Substitutions in an antibody Fv against a restriction endonuclease

Target, a restriction endonuclease from unclassified Eubacteriales (possibly one domain of it): MDGREFERFCAMLLQKNGFTKVQLTQASGDQGVDILAEKGGVQYAIQCKCYSSDLGNTPVQEVNAGRMIYGRHVGVVMTNRYFTRGAKEAAAQTNVLLWDRDTMKDFMRNI

Starting heavy and light chains, each numbered sequentially: VH: EVQLQQSGAELVRPGALVKLSCKASGFSLTDHGMHWVKQRPEQGLELIGWIDPEFGIPIYDPKFQDKASITADTSSNTAYLQLSSLTSEDTAVYYCARGSQNNLDYWGQGTTLTVSS VL: DIKMTQSPSSMSASLGESVTITCKASRDLGYDISWYQQKPWKSPKTLIYYADELQDGVPSRFSGSGSGQDYSLTISSLESDDTATYYCLQNQDEPGTFGSGTKLELK

A model of the two together, with the target as the first chain:
Amino acid sequence: MDGREFERFCAMLLQKNGFTKVQLTQASGDQGVDILAEKGGVQYAIQCKCYSSDLGNTPVQEVNAGRMIYGRHVGVVMTNRYFTRGAKEAAAQTNVLLWDRDTMKDFMRNI
Amino acid sequence: EVQLQQSGAELVRPGALVKLSCKASGFSLTDHGMHWVKQRPEQGLELIGWIDPEFGIPIYDPKFQDKASITADTSSNTAYLQLSSLTSEDTAVYYCARGSQNNLDYWGQGTTLTVSS
Amino acid sequence: DIKMTQSPSSMSASLGESVTITCKASRDLGYDISWYQQKPWKSPKTLIYYADELQDGVPSRFSGSGSGQDYSLTISSLESDDTATYYCLQNQDEPGTFGSGTKLELK
């Protein structure tokens, strides 16, 4: 397992935080998107990463491409870790939000 | 001072189940990942997997997916490795190691597991 | 899965020489590689992290280099205390993968 288990945990957190139409994508053939969700009229494509180290720019690039394939307004990388400066710079150049460990802990307060 | 204290050597029979422990001191497990590493005699290091104790979700190398179960108890600041259906191939030294940024910066002393009939 | 090819598997060298140990990854690692030294009957210890950053307390005669898929650990001015097995570890993708190790012996 269990990157898939982390994806399910993230989906549950989103549901508890007011996101709707929360759907896990297929485990195989991943287009850099693990979850589709909506909130406030905004459509999200979300990649979930459970890593032992901080995340660089690769997940940002992957979810931005996947966002376009799924026709979503905003891409997101959700993680149990933090983002490097390079990842933050890449996200600033794209429609990708970075939800790091602190953001995840904030979501966990609502469950 | 950061320390990882592992449980003592184990001698077990094939088919048994064993649970190894790694107690952390000098830091909180909620701040770091905990890794488990296997080294068979005359063999290299193999990463079994790791856990982020804050979220309680372990990640495994596929080779160990059906062999190992990694857990953590943040209240006792202790991580665990459970190995099931033991065979002679599980005879090895098992290390716990603390994850930081992109390396394993502190290691336990190792626990020797011997599986013999 | 990222595969790591470490070479050589073993080597002998003389005091004062320099040696280079290499790891080739199946994908671009960026800076996400670290190097470990393990002496007989001891736990591994970190030498290099982030590809080329020296761990505190490690002599400067150890150095890391490389980028993309090709990385090296260089040990200059070899000392008898350097007899050990050396491993690379990638953590660009989960789970991390160790190289197979390089056993270094001093003549």

All structures and binding outcomes here are predictions, with no experimental measurements behind them.

1. Q: Could heavy p.Phe55Arg boost binding over the template, meaning the best design so far? A: No, predicted binding falls sharply. Heavy Phe55, in CDR-H2, rests against target Phe9, Asn80, Arg101, Met104 and Met108, and the mutant has no reliable pose. Arginine probably suits neither the greasy side chains here nor the positive charge of target Arg101.

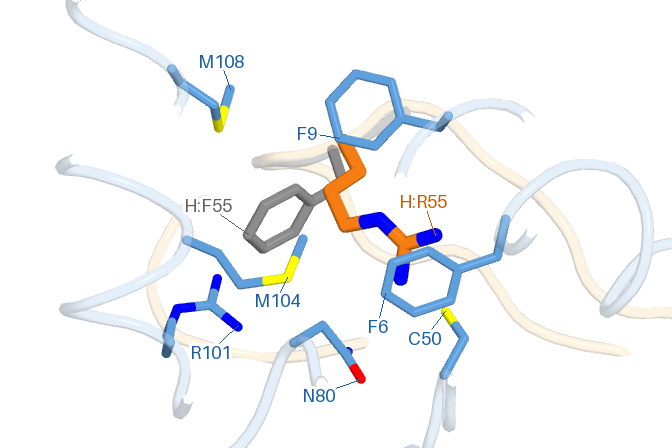
Heavy p.Phe55Arg overlaid on the template's pose, with the old side chain gray, the new one orange and target residues, including Phe9, Arg101, Met104 and Met108, blue. The close-ups each come from a single predicted structure, whose polar contacts are dashed; a bond that most other predictions lack is treated as absent in the text.

2. Q: Say we engineer light p.Glu94Lys into the binder. Gain, loss or no real change? A: A predicted loss. Light Glu94, in CDR-L3, lies against target Tyr51 and hydrogen-bonds to target Ser52 and its backbone. The mutant cannot be placed with confidence. Lysine cannot accept hydrogen bonds as a carboxylate does, which may explain the drop.

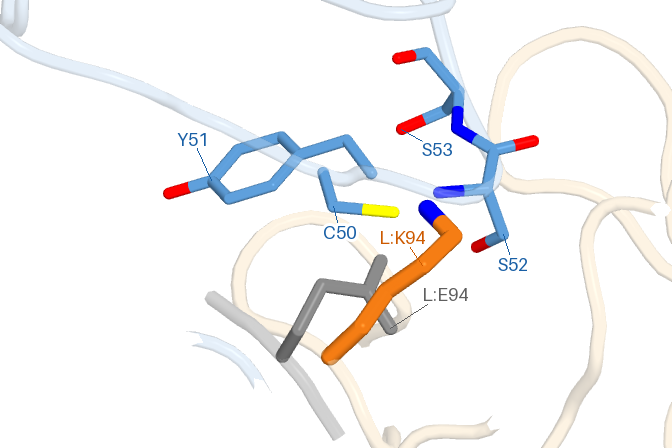
Light p.Glu94Lys overlaid on the template's pose, near target Tyr51 and Ser52.

3. Q: Are heavy p.Asp52Gln, heavy p.Ile57Tyr and light p.Glu94Gln neutral together? A: No, they are predicted to be strongly detrimental. In the template, heavy Asp52 forms a salt bridge with target Arg101 and a hydrogen bond with target Asn80, while heavy Ile57 sits against target Phe6 and Phe9. No dependable pose emerges. Lost charges or crowding by tyrosine could be responsible, but the causes cannot be separated.

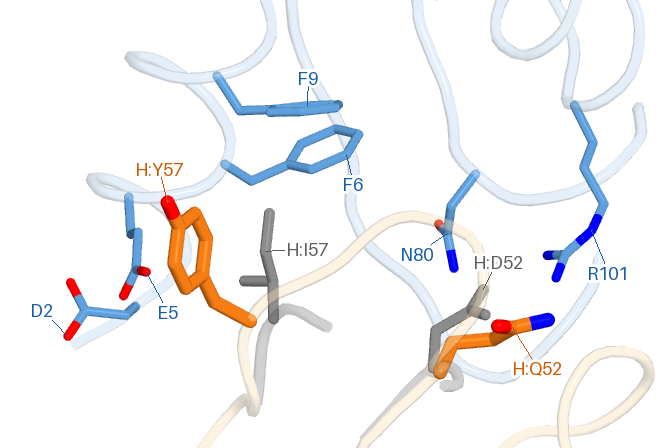
Heavy p.Ile57Tyr and p.Asp52Gln overlaid on the template's pose, near target Phe6, Phe9, Asn80 and Arg101.

4. Q: Could heavy p.Gly33Val strengthen binding? A: Yes, a gain is predicted, and this mutant becomes the template. Glycine at this CDR-H1 position makes no lasting contact, whereas valine reaches target Ser52, probably filling a small gap. Heavy Asp31 also gains a salt bridge to target Lys105, though heavy Ile59 leaves target Cys50.

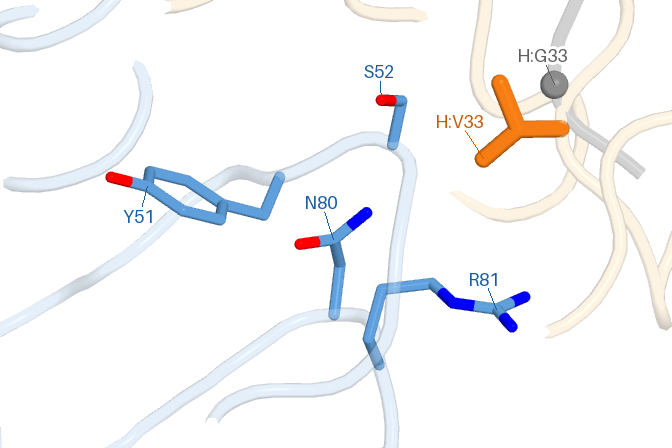
Heavy p.Gly33Val near target Tyr51, Ser52, Asn80 and Arg81.

5. Q: Say we introduce heavy p.Val33Met. Gain, loss or no real change? A: A predicted loss, so valine stays. Methionine still touches target Ser52, and heavy Ile57 gains contact with target Phe9. However, hydrogen bonds from heavy Gln101 to target Asp54 and from light Asn91 to target Ser53 disappear. The gap seems to suit a compact side chain, with a longer one disturbing its neighbours.

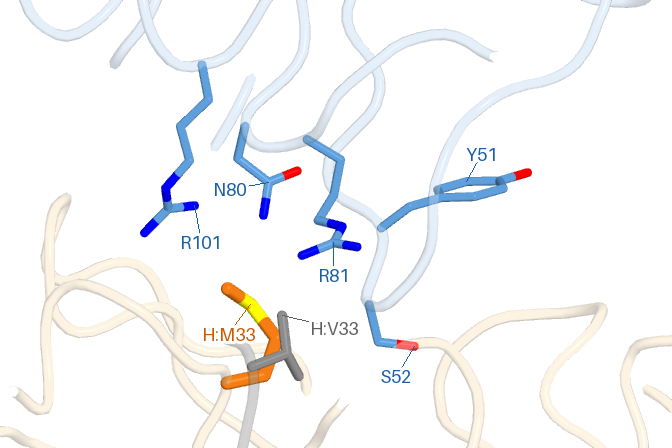
Heavy p.Val33Met near target Tyr51, Ser52, Asn80 and Arg81.

6. Q: Is heavy p.Gln101His neutral for binding? A: Yes, it is predicted to be, and the template stands. Heavy Gln101, in CDR-H3, shares a backbone hydrogen bond with target Asp54. Histidine only grazes target Ser52, Ser53, Asp54 and Arg81, so that bond appears dispensable.

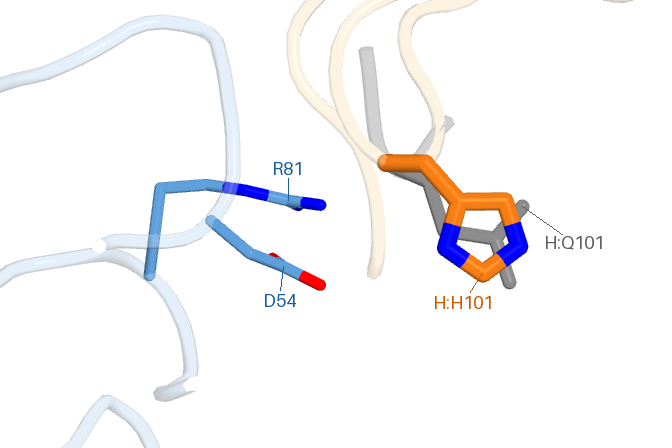
Heavy p.Gln101His beside target Asp54 and Arg81.

7. Q: Could heavy p.Pro58Ile improve binding? A: Yes, by a large predicted margin, making this the new template. Proline here in CDR-H2 only brushes target Asp2. Now heavy Ile58 and Gly56 form backbone hydrogen bonds with target Met1, and heavy Ile57 gains contact with target Cys50 and Asn80, while heavy Phe55 leaves target Phe9. Removing proline frees a backbone NH and relaxes the chain, which may matter more than the isoleucine side chain does.

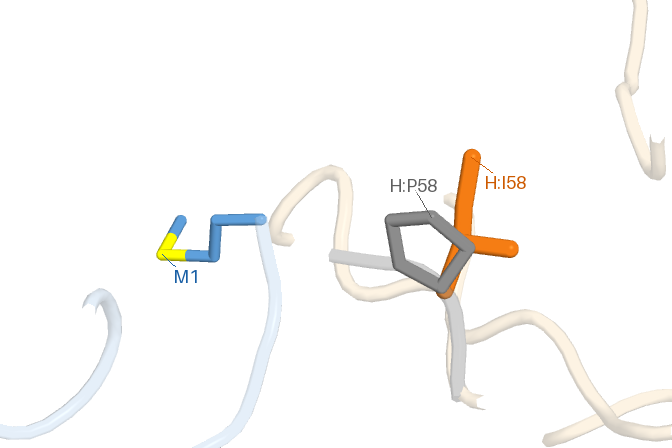
Heavy p.Pro58Ile beside target Met1.

8. Q: Say we combine heavy p.Gly99Asp, heavy p.Gln101Arg and light p.Glu94Gln. Gain, loss or no real change? A: A predicted loss. Heavy Asp99, like glycine, scarcely meets the target, and heavy Arg101 lacks the backbone bond to target Asp54. Light Gln94 keeps its contact with target Tyr51 and a hydrogen bond to target Ser52, but loses the bond to that serine's backbone. A new bond from light Asn91 to target Ser52 apparently does not compensate. No single substitution can be blamed.

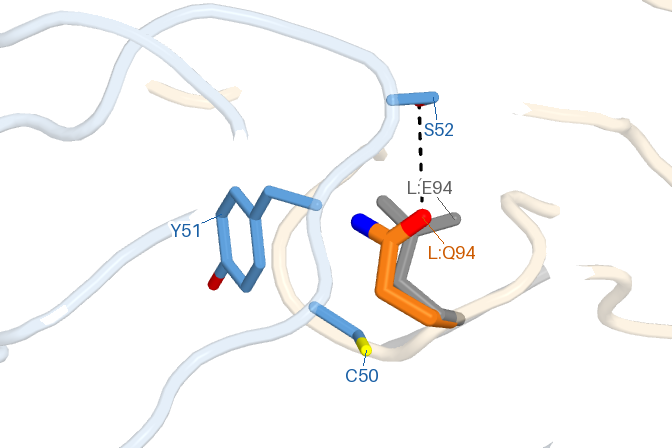
Light p.Glu94Gln near target Cys50, Tyr51 and Ser52.

9. Q: Are heavy p.Phe55Ser, heavy p.Asn102Gln and light p.Asn91Phe neutral together? A: No, the predicted loss is large, and the pose becomes uncertain. In the template, heavy Asn102 skims target Ser53 and light Asn91 hydrogen-bonds to it. Serine is too small to replace the heavy Phe55 ring against target Met104 and Met108. That suspicion fits mutant 1, although the other substitutions may contribute.

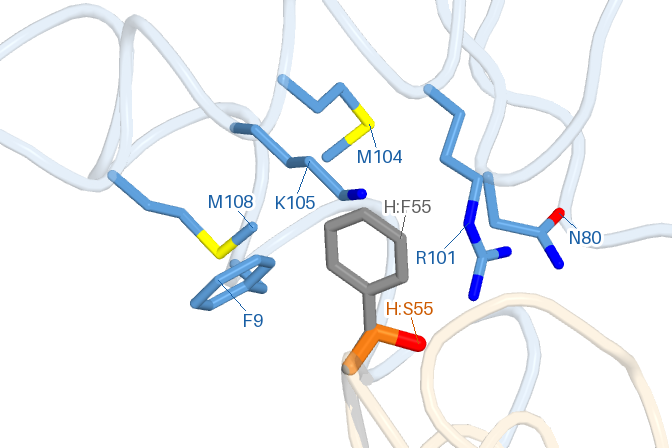
Heavy p.Phe55Ser near target Phe9, Arg101, Met104 and Met108.

10. Q: Could light p.Asn91Thr boost binding? A: No, predicted binding stays level, and the template is kept. Threonine at this CDR-L3 position gives up the hydrogen bond to target Ser53 and touches it only faintly, suggesting that the bond contributes little.

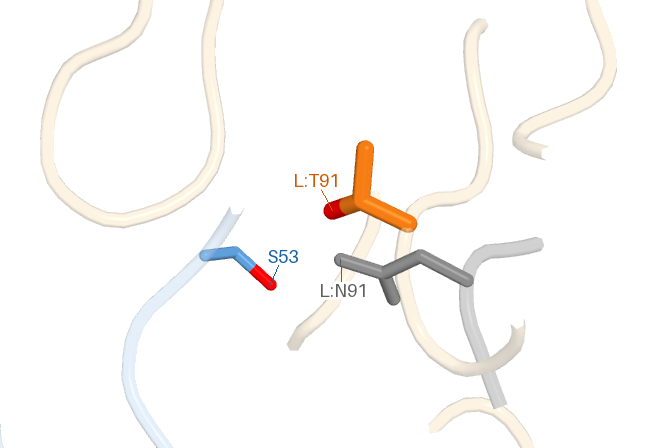
Light p.Asn91Thr beside target Ser53.

11. Q: Say we combine heavy p.Gln101Glu, light p.Asn91Thr and light p.Glu94Arg. Gain, loss or no real change? A: A predicted loss. Heavy Glu101 keeps the backbone bond to target Asp54, and light Thr91 again makes only glancing contact. Light Arg94 abandons target Tyr51 and Ser52 to lie against target Cys50 and bond to its backbone. Heavy Ile59 loses that cysteine, while heavy His35 gains a bond to target Ser52. Arginine is a plausible culprit, given the result with lysine there.

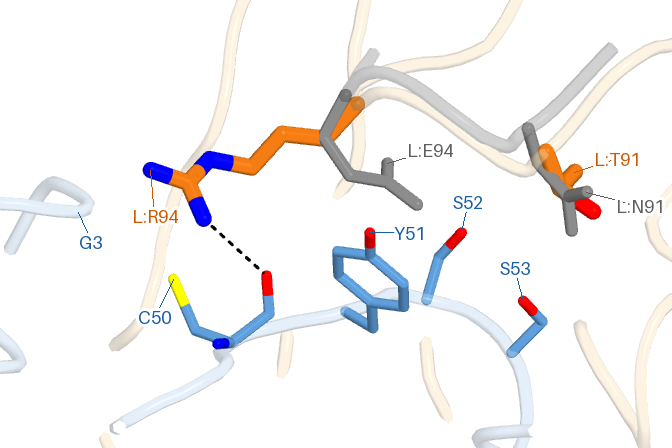
Light p.Glu94Arg and p.Asn91Thr near target Cys50, Tyr51, Ser52 and Ser53.

12. Q: Is heavy p.Gln101Glu neutral on its own? A: Yes, in the prediction, so the template is unchanged. Glutamate keeps the backbone bond to target Asp54 and also leans against that residue. Since light p.Asn91Thr is also neutral alone, suspicion in mutant 11 falls further on light Arg94.

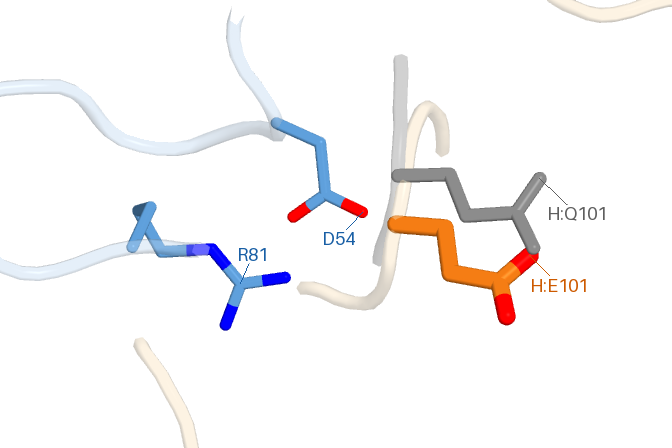
Heavy p.Gln101Glu beside target Asp54 and Arg81.

13. Q: Could heavy p.Gln101Glu, light p.Gly30Glu and light p.Gln92Asn together boost binding? A: Yes, a gain is predicted, and all pass into the template. Light Glu30, in CDR-L1, hydrogen-bonds to target Thr58, where glycine has no stable contact. Light Asn92 and heavy Glu101 preserve backbone bonds to target Tyr51 and Asp54 respectively, and the backbone of heavy Ser100 gains one to target Arg81. The longer reach of light Glu30 is an attractive explanation, but it is not tested alone.

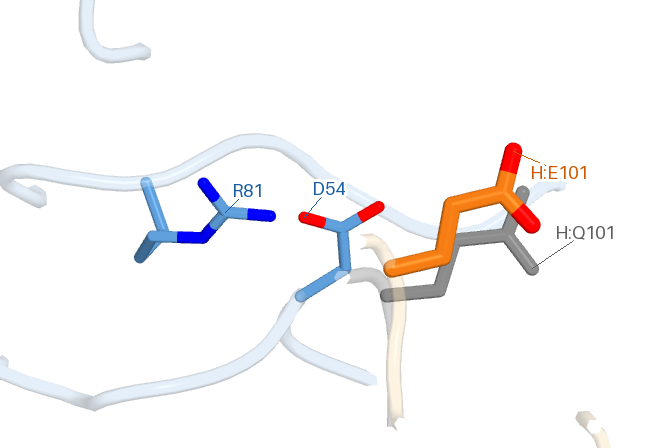
Heavy p.Gln101Glu, one of this mutant's substitutions, beside target Asp54 and Arg81.

14. Q: Say we introduce heavy p.Ser100Tyr, light p.Asp93Ser and light p.Pro95Leu. Gain, loss or no real change? A: No real predicted change, so none is kept. Heavy Tyr100 loses the bond to target Arg81, light Ser93 still only grazes target Tyr51, and light Leu95, like proline, has no lasting contact. New hydrogen bonds to target Ser52, Ser53 and Asp54 may offset other losses: the heavy Asp31 salt bridge and bonds to target Tyr51 and the Ser52 backbone.

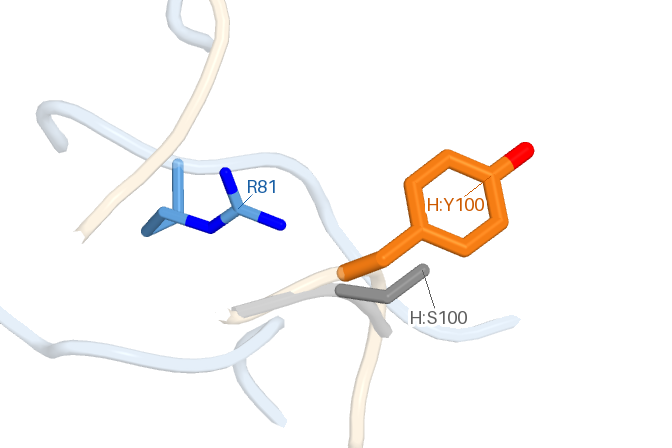
Heavy p.Ser100Tyr beside target Arg81.

15. Q: Is light p.Asn91Thr neutral in the current template? A: Yes, again predicted neutral, and asparagine stays. Its backbone bond and close contact with target Ser53 give way to slight touches. Light Glu94 gains contact with target Ser52, while heavy Ile59 leaves target Asp2 and heavy Ser100 loses its bond to target Arg81. Either small polar side chain seems acceptable.

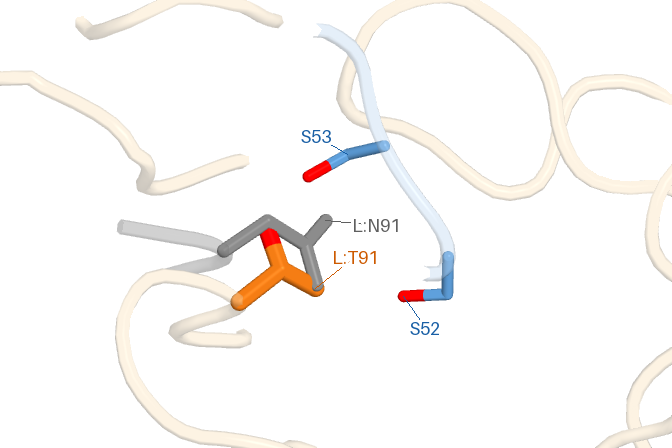
Light p.Asn91Thr beside target Ser52 and Ser53.

16. Q: Could heavy p.Ile59Asp, light p.Asn92Thr and light p.Asp93Val improve binding? A: No, predicted binding stays level, and the template remains. Heavy Asp59 loses isoleucine's contacts with target Asp2 and Cys50, and the bonds of heavy Ile58 to target Met1 and heavy Ser100 to target Arg81 go too. Light Thr92 keeps a backbone bond to target Tyr51, light Val93 adds one, and light Asn91 bonds to target Ser52. These changes may cancel, and they suggest that the heavy Ile58 bond alone does not explain mutant 7.

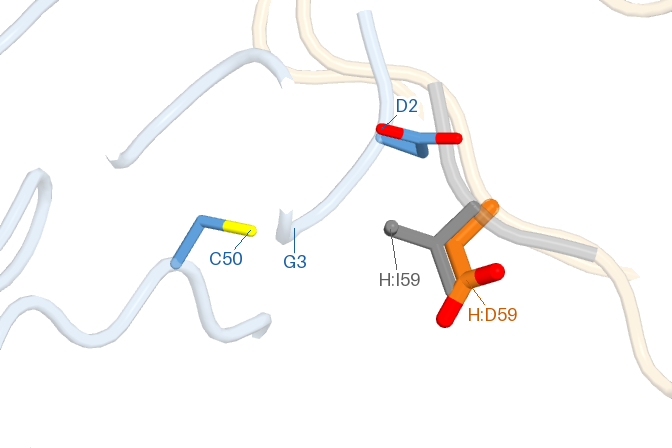
Heavy p.Ile59Asp near target Asp2, Gly3 and Cys50.

17. Q: Say we make heavy p.Gly56Ser. Gain, loss or no real change? A: No real change is predicted, and glycine stays. Serine keeps the backbone bond to target Met1, which needs no particular side chain. Heavy Ser100 loses its bond to target Arg81 at no apparent cost.

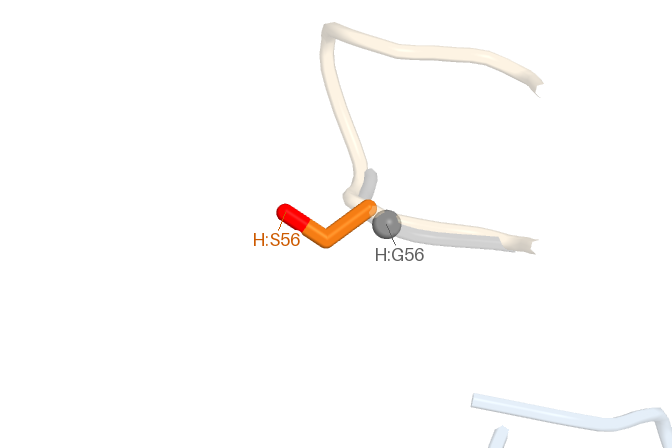
Heavy p.Gly56Ser, with no target residue near enough to be drawn.

18. Q: Is heavy p.Ser100Asn neutral? A: Yes, it is predicted to be, and it is not adopted. Asparagine at this CDR-H3 position merely brushes target Arg81 in place of the backbone bond. New bonds from heavy Asn102, light Asp32 and light Asn91 to target Asp54, Ser53 and Ser52 respectively bring no net gain.

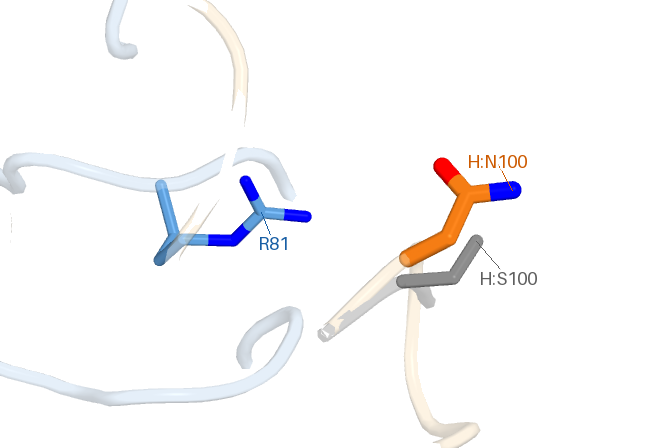
Heavy p.Ser100Asn beside target Arg81.

The best design is mutant 13, carrying heavy p.Gly33Val, p.Pro58Ile and p.Gln101Glu with light p.Gly30Glu and p.Gln92Asn. It has a confidently modelled interface and is predicted to bind far better than the start.

Its sequences: VH: EVQLQQSGAELVRPGALVKLSCKASGFSLTDHVMHWVKQRPEQGLELIGWIDPEFGIIIYDPKFQDKASITADTSSNTAYLQLSSLTSEDTAVYYCARGSENNLDYWGQGTTLTVSS VL: DIKMTQSPSSMSASLGESVTITCKASRDLEYDISWYQQKPWKSPKTLIYYADELQDGVPSRFSGSGSGQDYSLTISSLESDDTATYYCLQNNDEPGTFGSGTKLELK

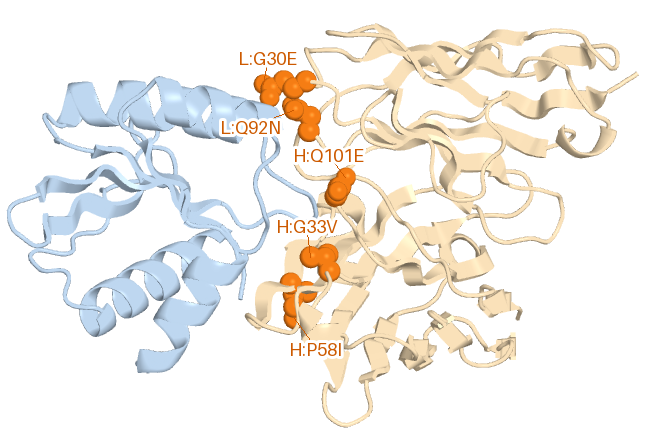
The whole final complex, with the target pale blue, the binder pale orange and side chains that differ from the start as orange spheres.

What does this target want from a binder? The predictions favor a CDR-H2 that covers its helical patch, with a large hydrophobic ring at heavy 55 against target Met104 and Met108. They also favor keeping heavy Ile57 against target Phe6 and acidic heavy Asp52 against target Arg101, though neither is tested alone. At heavy 58, isoleucine is preferred to proline, probably because it lets the loop settle against the target's N-terminus.

Along the target loop from Cys50 to Asp54, the predictions favor compact valine at heavy 33 and glutamate at light 94, which is present in every template. Glutamate at light 30 may add a useful bond to target Thr58. Heavy 56, 100 and 101 and light 91 tolerate the polar replacements tried singly, without predicted gain. The things to avoid are a charged or small polar residue at heavy 55, a positive charge at light 94, and either glycine or long methionine at heavy 33.